Q: How can a small helical binder grip a surface where aspartates and arginines sit among a few nonpolar side chains and exposed loop backbone? That is the problem this site on Hyphomicrobium dihydroorotate dehydrogenase poses.

The target sequence: MKQIVYKIATVVDWRQAVTDGFYAGSADDVRDGFIHLSSKSQLSGTLEKHFSGKTDLVLVAFEEQKLDPHLKWEASRGGALFPHYYGRLAVASASWERKLEMGPSGSHIIQDEWFVC

The starting binder, a 93-residue minibinder: SEAERQIRRLLSQFPLEDLLDLLEGAAENIAEAKAAGDEEKAERVARNYILIAQAAEKKAAEEGTPEQVRRFEAILAEVDRRFGPEYLERVLQ

Computed backbone of the complex, before any changes:
């Protein structure tokens, strides 16, 4: 089974990354020393906890095996394992990207069809 | 490096107050990595701390209130006290 991990980034930062050929991370990623990624099941929680009300976000998918050996699953403060990427993400390694839309309540919309073959 | 240039561009977008928050967080992350015995991670975060500090220094000169400048200087002094004044110099080498 191919495991996919995801980056939530601002459209502005991702566009700069496309120009540069790589994504070096958000300000939080710089502070922490690795790029924060999420599994599919972690997306809603991450959006609610860290991106509530923020517009102009993009969701970028990466196949886990294309990120080895720099991808590590490490415990967060809640004990759950999150994917952390040590290095800069090559834009060419992204499988797809989708702009996130905001629902009326201020929650981001995640569509199941994005995650099919 | 090219990654450092992208990070400097990113950090230049933030007001001083946000940069000081990031700087404090990075300082705590250095301390945590050292306490865990992970010097490789500590040095990686320390290099990023330096980039944040450089951005903060520039913003302090452009827009810093006296209170913000004192906060910035206090953060730098605490890092020197916790890790030694030559630690960051060694990381840059």
């Amino acid at each position: 089974m191919k495991q996919i991990v995801y980056k939530i980034a601002t459209v502005v930062d991702w566009r700069q990354a496309v120009t540069d050929g790589f994504y070096a991370g958000s300000a939080d990623d710089v502070r922490d020393g690795f790029i924060h990624l999420s599994s599919k099941s972690q997306l809603s929680g991450t959006l609610e906890k860290h991106f509530s009300g923020k517009t102009d976000l993009v969701l970028v998918a990466f196949e886990e095996q294309k990120l080895d050996p720099h991808l590590k699953w490490e415990a967060s403060r809640g004990g759950a394992l999150f994917p952390h990427y040590y290095g800069r993400l090559a834009v060419a390694s992204a499988s797809w990207e989708r702009k996130l839309e905001m629902g009326p309540s201020g929650s981001h919309i995640i569509q199941d069809e994005w995650f099919v073959c | 490096s090219e990654a450092e240039r992208q990070i400097r561009r990113l950090l230049s977008q933030f007001p001083l107050e946000d940069l000081l928050d990031l700087l404090e967080g990075a300082a705590e992350n250095i301390a945590e990595a050292k306490a865990a015995g992970d010097e490789e991670k500590a040095e990686r975060v320390a290099r990023n701390y330096i980039l944040i500090a450089q951005a903060a220094e520039k913003k302090a000169a452009e827009e810093g209130t006296p209170e913000q400048v004192r906060r910035f200087e206090a953060i730098l002094a605490e890092v020197d006290r916790r890790f030694g004044p030559e630690y960051l110099e060694r990381v840059l080498q």

A: Polar groups that give up water generally need new partners, while nonpolar ones need a close fit. Every structure and outcome here is computed by a prediction model, not measured. Swaps always name binder residues, and each trial is compared with the incumbent, the best design so far.

Q: Trial 1 is R9K+Q68D. R9, in helix 1, hydrogen-bonds to and rests against target Q16 and forms a salt bridge with target D20; Q68 has no steady contact. True or false: predicted binding changes very little.

A: False; it deteriorates sharply. No reliable pose emerges, so the contacts cannot show which swap is responsible.

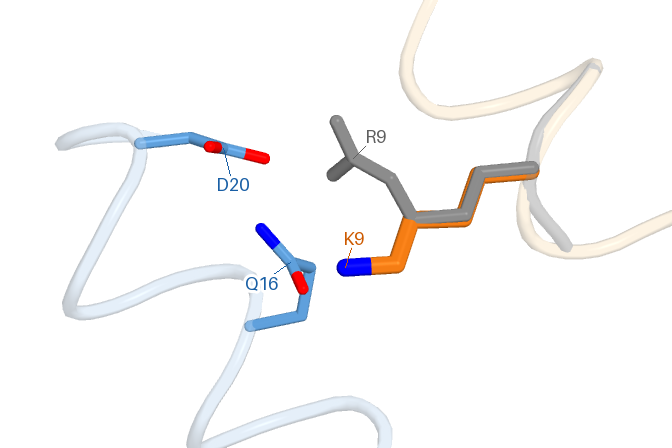
R9K overlaid on the earlier pose near target Q16 and D20, with the old side chain gray, the new one orange and target residues blue. Throughout, dashed lines are the polar contacts of just the one model drawn; a bond that most other predictions lack is treated as absent in the text.

Q: Trial 2 is L16A+A77R, in helices 2 and 4, both out of steady contact with the target. How does predicted binding shift, if at all?

A: Upward, and this becomes the incumbent. Neither new residue engages the target, so contacts do not explain the gain.

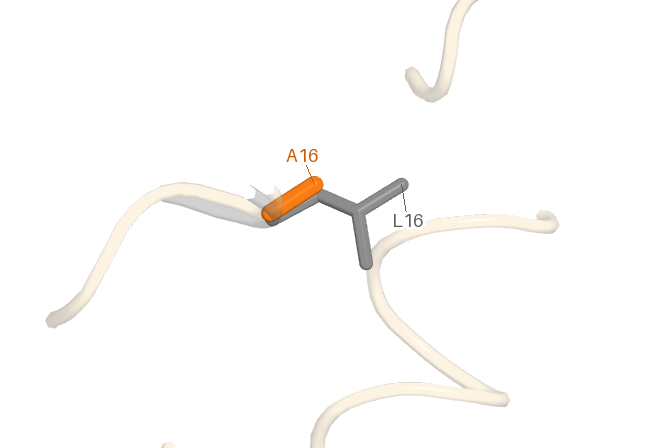
L16A, with no target residue near enough to draw.

Q: Trial 3 is L22M+N29K, in helix 2. L22 lies against target A27 and R31; N29 hydrogen-bonds to target D32 and the R31 backbone. Improvement or regression?

A: A large predicted regression, with no dependable pose. Methionine may fit less snugly, or lysine may fail to replace the short amide's bonds.

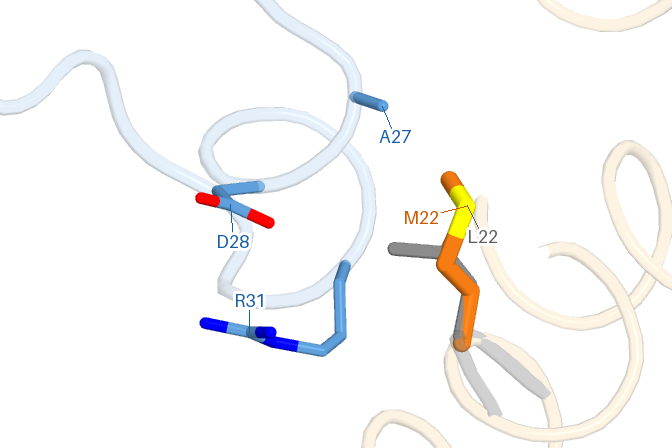
L22M overlaid on the earlier pose beside target A27, D28 and R31.

Q: Trial 4 is E43R+L76V, in helices 3 and 4, neither steadily touching the target. Which binds more strongly, variant or incumbent?

A: The variant is predicted stronger and takes over. The new residues make no lasting contact, leaving the gain unexplained. Binder R9 even loses its salt bridge to target D20, suggesting that pairing is dispensable.

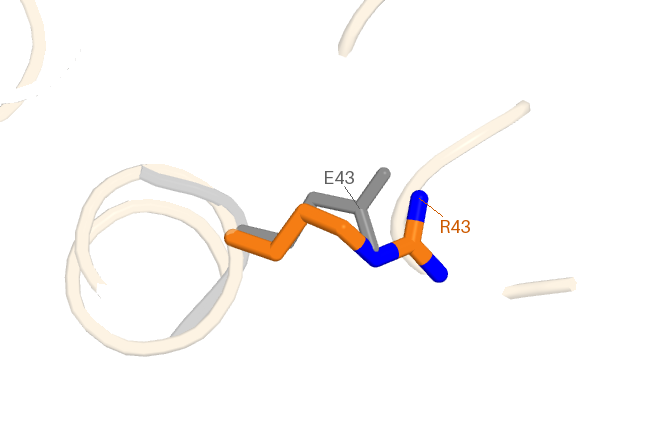
E43R, with no target residue within drawing range.

Q: Trial 5 is I7V+Q54E. I7, in helix 1, nestles against target A24 and V30; Q54, in helix 3, has no regular partner. True or false: predicted binding hardly moves.

A: False; it deteriorates. V7 keeps target V30 but loses A24, and E54 stays uninvolved. Valine, one carbon smaller, may underfill this nonpolar spot, though Q54E could contribute.

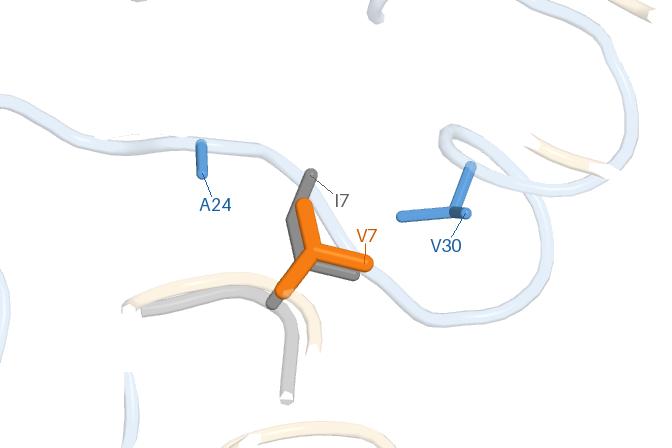
I7V beside target A24 and V30.

Q: Trial 6 is R9K+L92Q. R9 still bonds to and leans on target Q16; L92, in helix 5, makes no steady contact. Does predicted binding shift?

A: Not appreciably, and the incumbent stays. K9 keeps the same hold on target Q16, Q92 finds no partner, and binder A3 settles against target R88. Lysine seems an adequate donor here, so trial 1 may reflect Q68D or the earlier background.

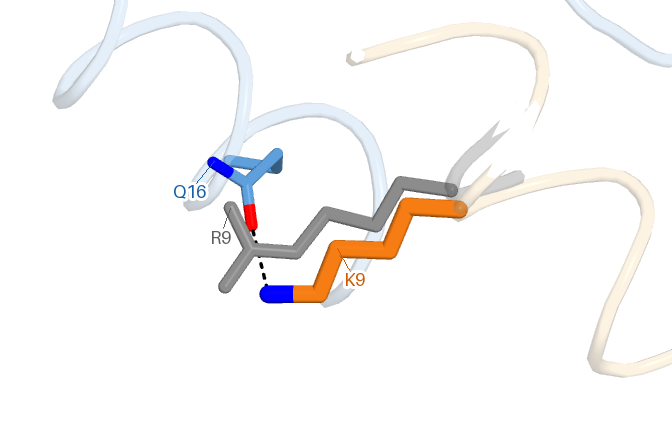
R9K beside target Q16.

Q: Trial 7 is A3E+A26V. A3, in helix 1, grazes target F22, A24 and R88; A26, in helix 2, sits against target R31. Is this a step forward or back?

A: A predicted step back. E3 and V26 keep the same neighbors, so the contacts offer no explanation.

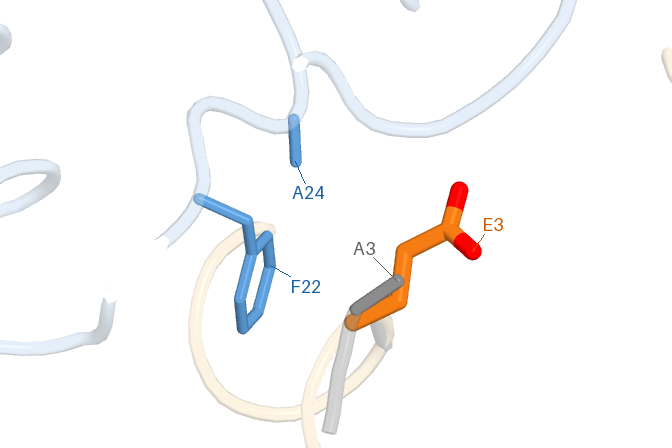
A3E near target F22 and A24.

Q: Trial 8 is E2H+L22F. E2, in helix 1, lies on target F22, and L22 on target A27 and R31. How does it rank against the incumbent?

A: The incumbent is predicted to bind far more strongly; the variant has no trustworthy pose. A rigid ring may not fit leucine's space, although E2H could also be responsible.

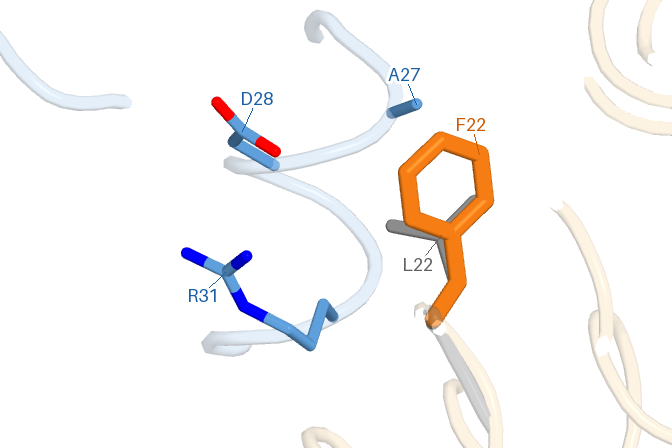
L22F overlaid on the earlier pose beside target A27, D28 and R31.

Q: Trial 9 is R9S+L22Y, replacing the partner of target Q16 and the leucine against target A27 and R31. True or false: predicted binding stays much the same.

A: False; it deteriorates greatly. The pose shifts, neither new residue holds the target, and binder K41 leaves target F34. Serine is probably too short and tyrosine may be too bulky, but their effects cannot be separated.

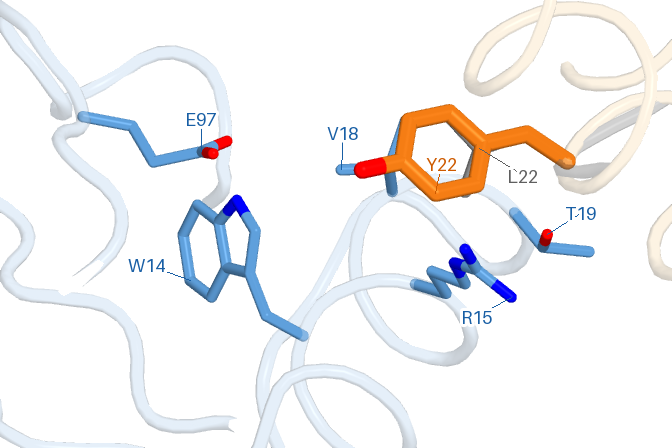
L22Y, with the old binder overlaid on the new pose, near target W14, R15, V18, T19 and E97.

Q: Trial 10 is I7V+R9K+Q54E. I7 touches target A24 and V30, R9 bonds to target Q16, and Q54 has no steady partner. Which way, if any, does predicted binding move?

A: Far downward. V7 keeps only target V30, K9 merely brushes target Q16, E54 stays free, and binder K41 loses target F34. Only R9K distinguishes this from trial 5, so lysine seems costlier in that company.

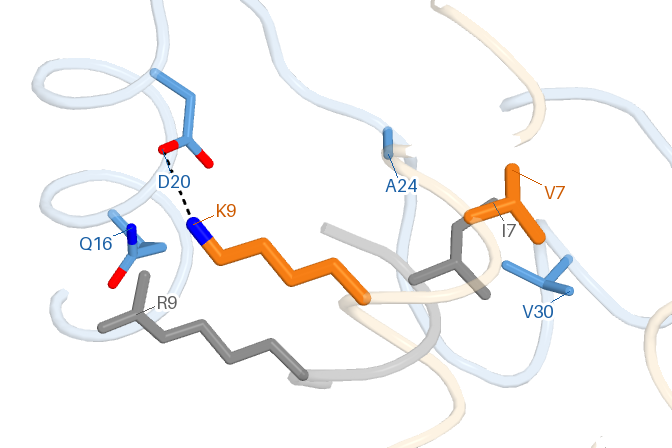
I7V and R9K with target Q16, D20, A24 and V30.

Q: Trial 11 is I7V+R9K+A60L. I7 and R9 start with those same partners; A60, in helix 3, has none. Improvement or regression?

A: A large predicted regression. K9 bonds to target Q16 and L60 makes no steady contact, but V7 again misses target A24 and binder K41 loses target F34. The recurring gap suggests that isoleucine helps seat helix 1, though I7V never appears alone.

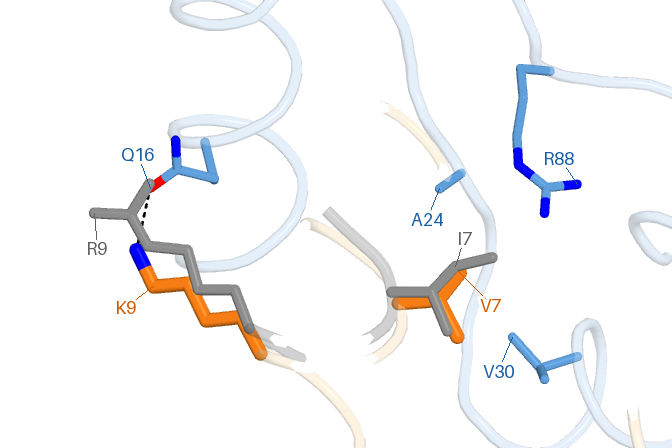
I7V and R9K with target Q16, A24, V30 and R88.

Q: Trial 12 is Q6F+R9G+L10V, all in helix 1. Q6 touches target F22 and hydrogen-bonds to target D20 and the F22 and A24 backbone. R9 holds target Q16, and L10 rests on target S26. Which is stronger, this or the incumbent?

A: The incumbent, by a wide predicted margin; the variant has no credible pose. Phenylalanine cannot make glutamine's side-chain bonds, and glycine and valine both favor helices less than the residues they replace. Any of these could matter.

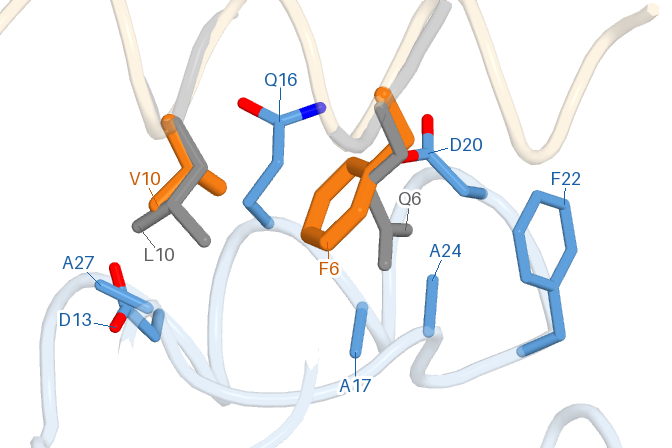
Q6F and L10V overlaid on the earlier pose near target D13, Q16, A17, D20, F22, A24 and A27.

Q: Trial 13 is E2W+G25W. E2 lies on target F22, and G25, in helix 2, skims target R31. True or false: predicted binding barely changes.

A: False; it falls steeply, and the binder docks differently. W2 meets target A92, while W25 lies against target V12, R15, Q16 and T19, hydrogen-bonding to Q16. The original arrangement may lack room for such large rings.

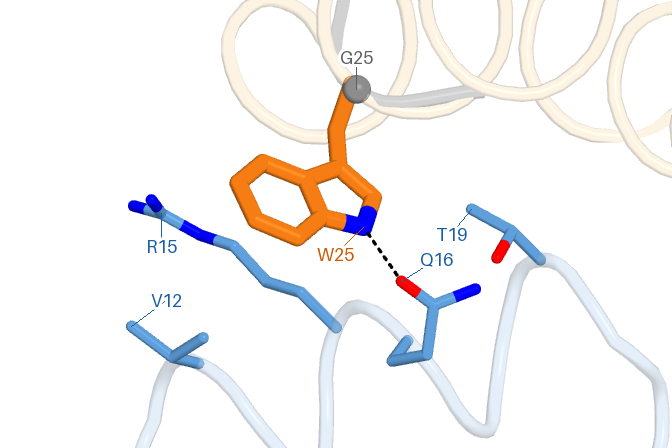
G25W, with the old binder overlaid on the new pose, near target V12, R15, Q16 and T19.

Q: Trial 14 is R9K+F14L+K41Q. R9 bonds to and leans on target Q16, loop residue F14 touches target A27, and K41, in helix 3, lies on target F34. Is there a shift in predicted binding?

A: Yes, upward, making this the incumbent. K9 keeps the bond to target Q16, L14 only grazes target A27, and binder L10 now reaches A27. Q41 trades target F34 for a hydrogen bond to the target's D32 backbone. That well-placed amide plausibly helps, but no swap earns the credit alone.

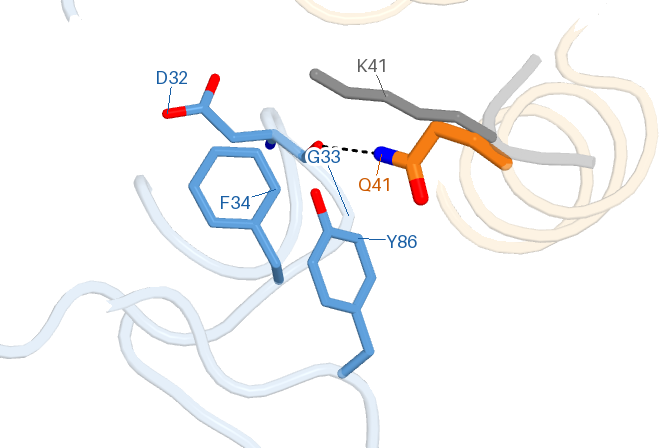
K41Q with target D32, G33, F34 and Y86.

Q: Trial 15 is A3R+Q6M. A3 is in slight contact with target F22, A24 and R88; Q6 rests on target F22 and A24, bonding to their backbone and to D20. Better or worse?

A: Predicted far worse. R3 bonds to the target's A24 backbone and meets R88, while M6 touches target D20 and F22 without hydrogen bonds. Binder I7 loses target A24, K9 its bond to target Q16, and A26 its contact with target R31. Methionine probably leaves polar groups unsatisfied, though R3 may share the blame.

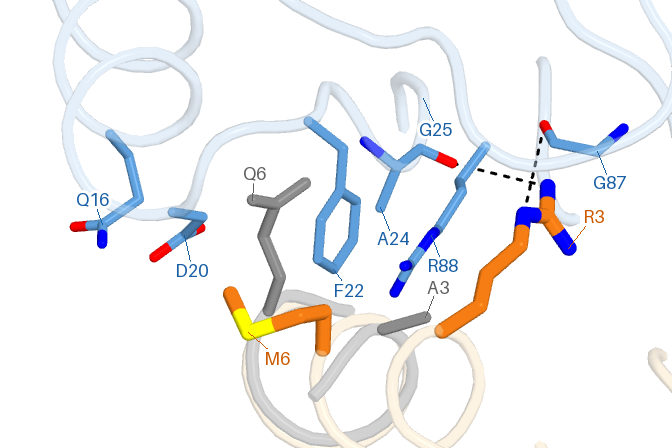
Q6M and A3R with target Q16, D20, F22, A24, G25, G87 and R88.

Q: Trial 16 is Q6Y+N29V. Q6 bonds to target D20 and the F22 and A24 backbone, N29 to target D32 and the R31 backbone. Where does it rank?

A: The incumbent is predicted stronger. Y6 lies on target F22 and A24, and V29 on target D32, but the hydrogen bonds are gone. Binder I7 also loses target A24, and binder A26 loses target R31. Packing alone seems a poor substitute for these amides.

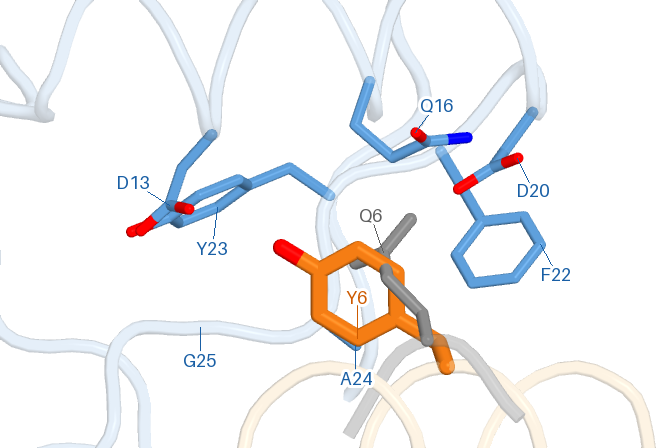
Q6Y with target D13, Q16, D20, F22, Y23, A24 and G25.

Q: Trial 17 is A3R+Q41N. A3 lightly touches target F22, A24 and R88; Q41 bonds to the target's D32 backbone. True or false: predicted binding changes little.

A: False; it drops heavily. R3 meets target R88, and N41 has no steady contact. Binder R44 gains a bond to the target's G33 backbone and binder I52 reaches target R31, but Q6 loses packing on target F22, and A26 on target R31. Asparagine may be too short, or R3 may crowd the edge beside another arginine.

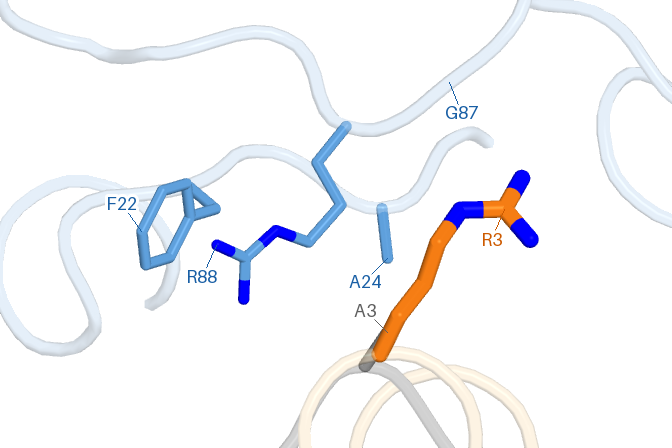
A3R with target F22, A24, G87 and R88.

Q: Which design is best overall?

A: The one from trial 14, carrying R9K+F14L+L16A+K41Q+E43R+L76V+A77R. It is predicted to bind far better than the start, with a confidently modelled interface.

Its sequence: SEAERQIRKLLSQLPAEDLLDLLEGAAENIAEAKAAGDEEQARRVARNYILIAQAAEKKAAEEGTPEQVRRFEAIVREVDRRFGPEYLERVLQ

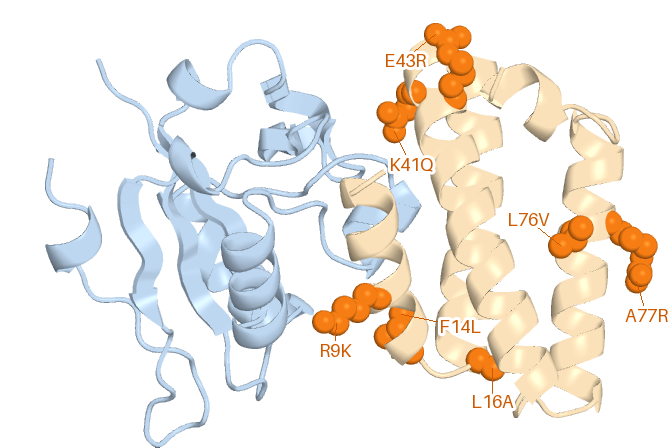
The final complex, with the target pale blue, the binder pale orange and side chains that differ from the start as orange spheres.

Q: What does this target want from a binder?

A: The predictions favor amides that reach its backbone and aspartates: Q6 for target D20, F22 and A24, N29 for target R31 and D32, Q41 for the target's D32 backbone, and N48 for its V30 backbone. Position 9 suits a long donor, lysine or arginine, facing target Q16.

They also favor fitted aliphatic side chains: I7 on target A24 and V30, L10 on target S26 and A27, L22 on target A27 and R31, and I52 on target V30. Around these, binder E2 rests on target F22, binder R44 on target Y86, and binder E32 forms a salt bridge with target R77. No trial varies binder positions 32, 44, 48 or 52.

The predictions argue against replacing Q6 or N29, shortening I7 or Q41, exchanging L22 for methionine or a ring, putting rings at position 2, and enlarging A3, G25 or A26. Since swaps always come in groups, each preference remains an inference.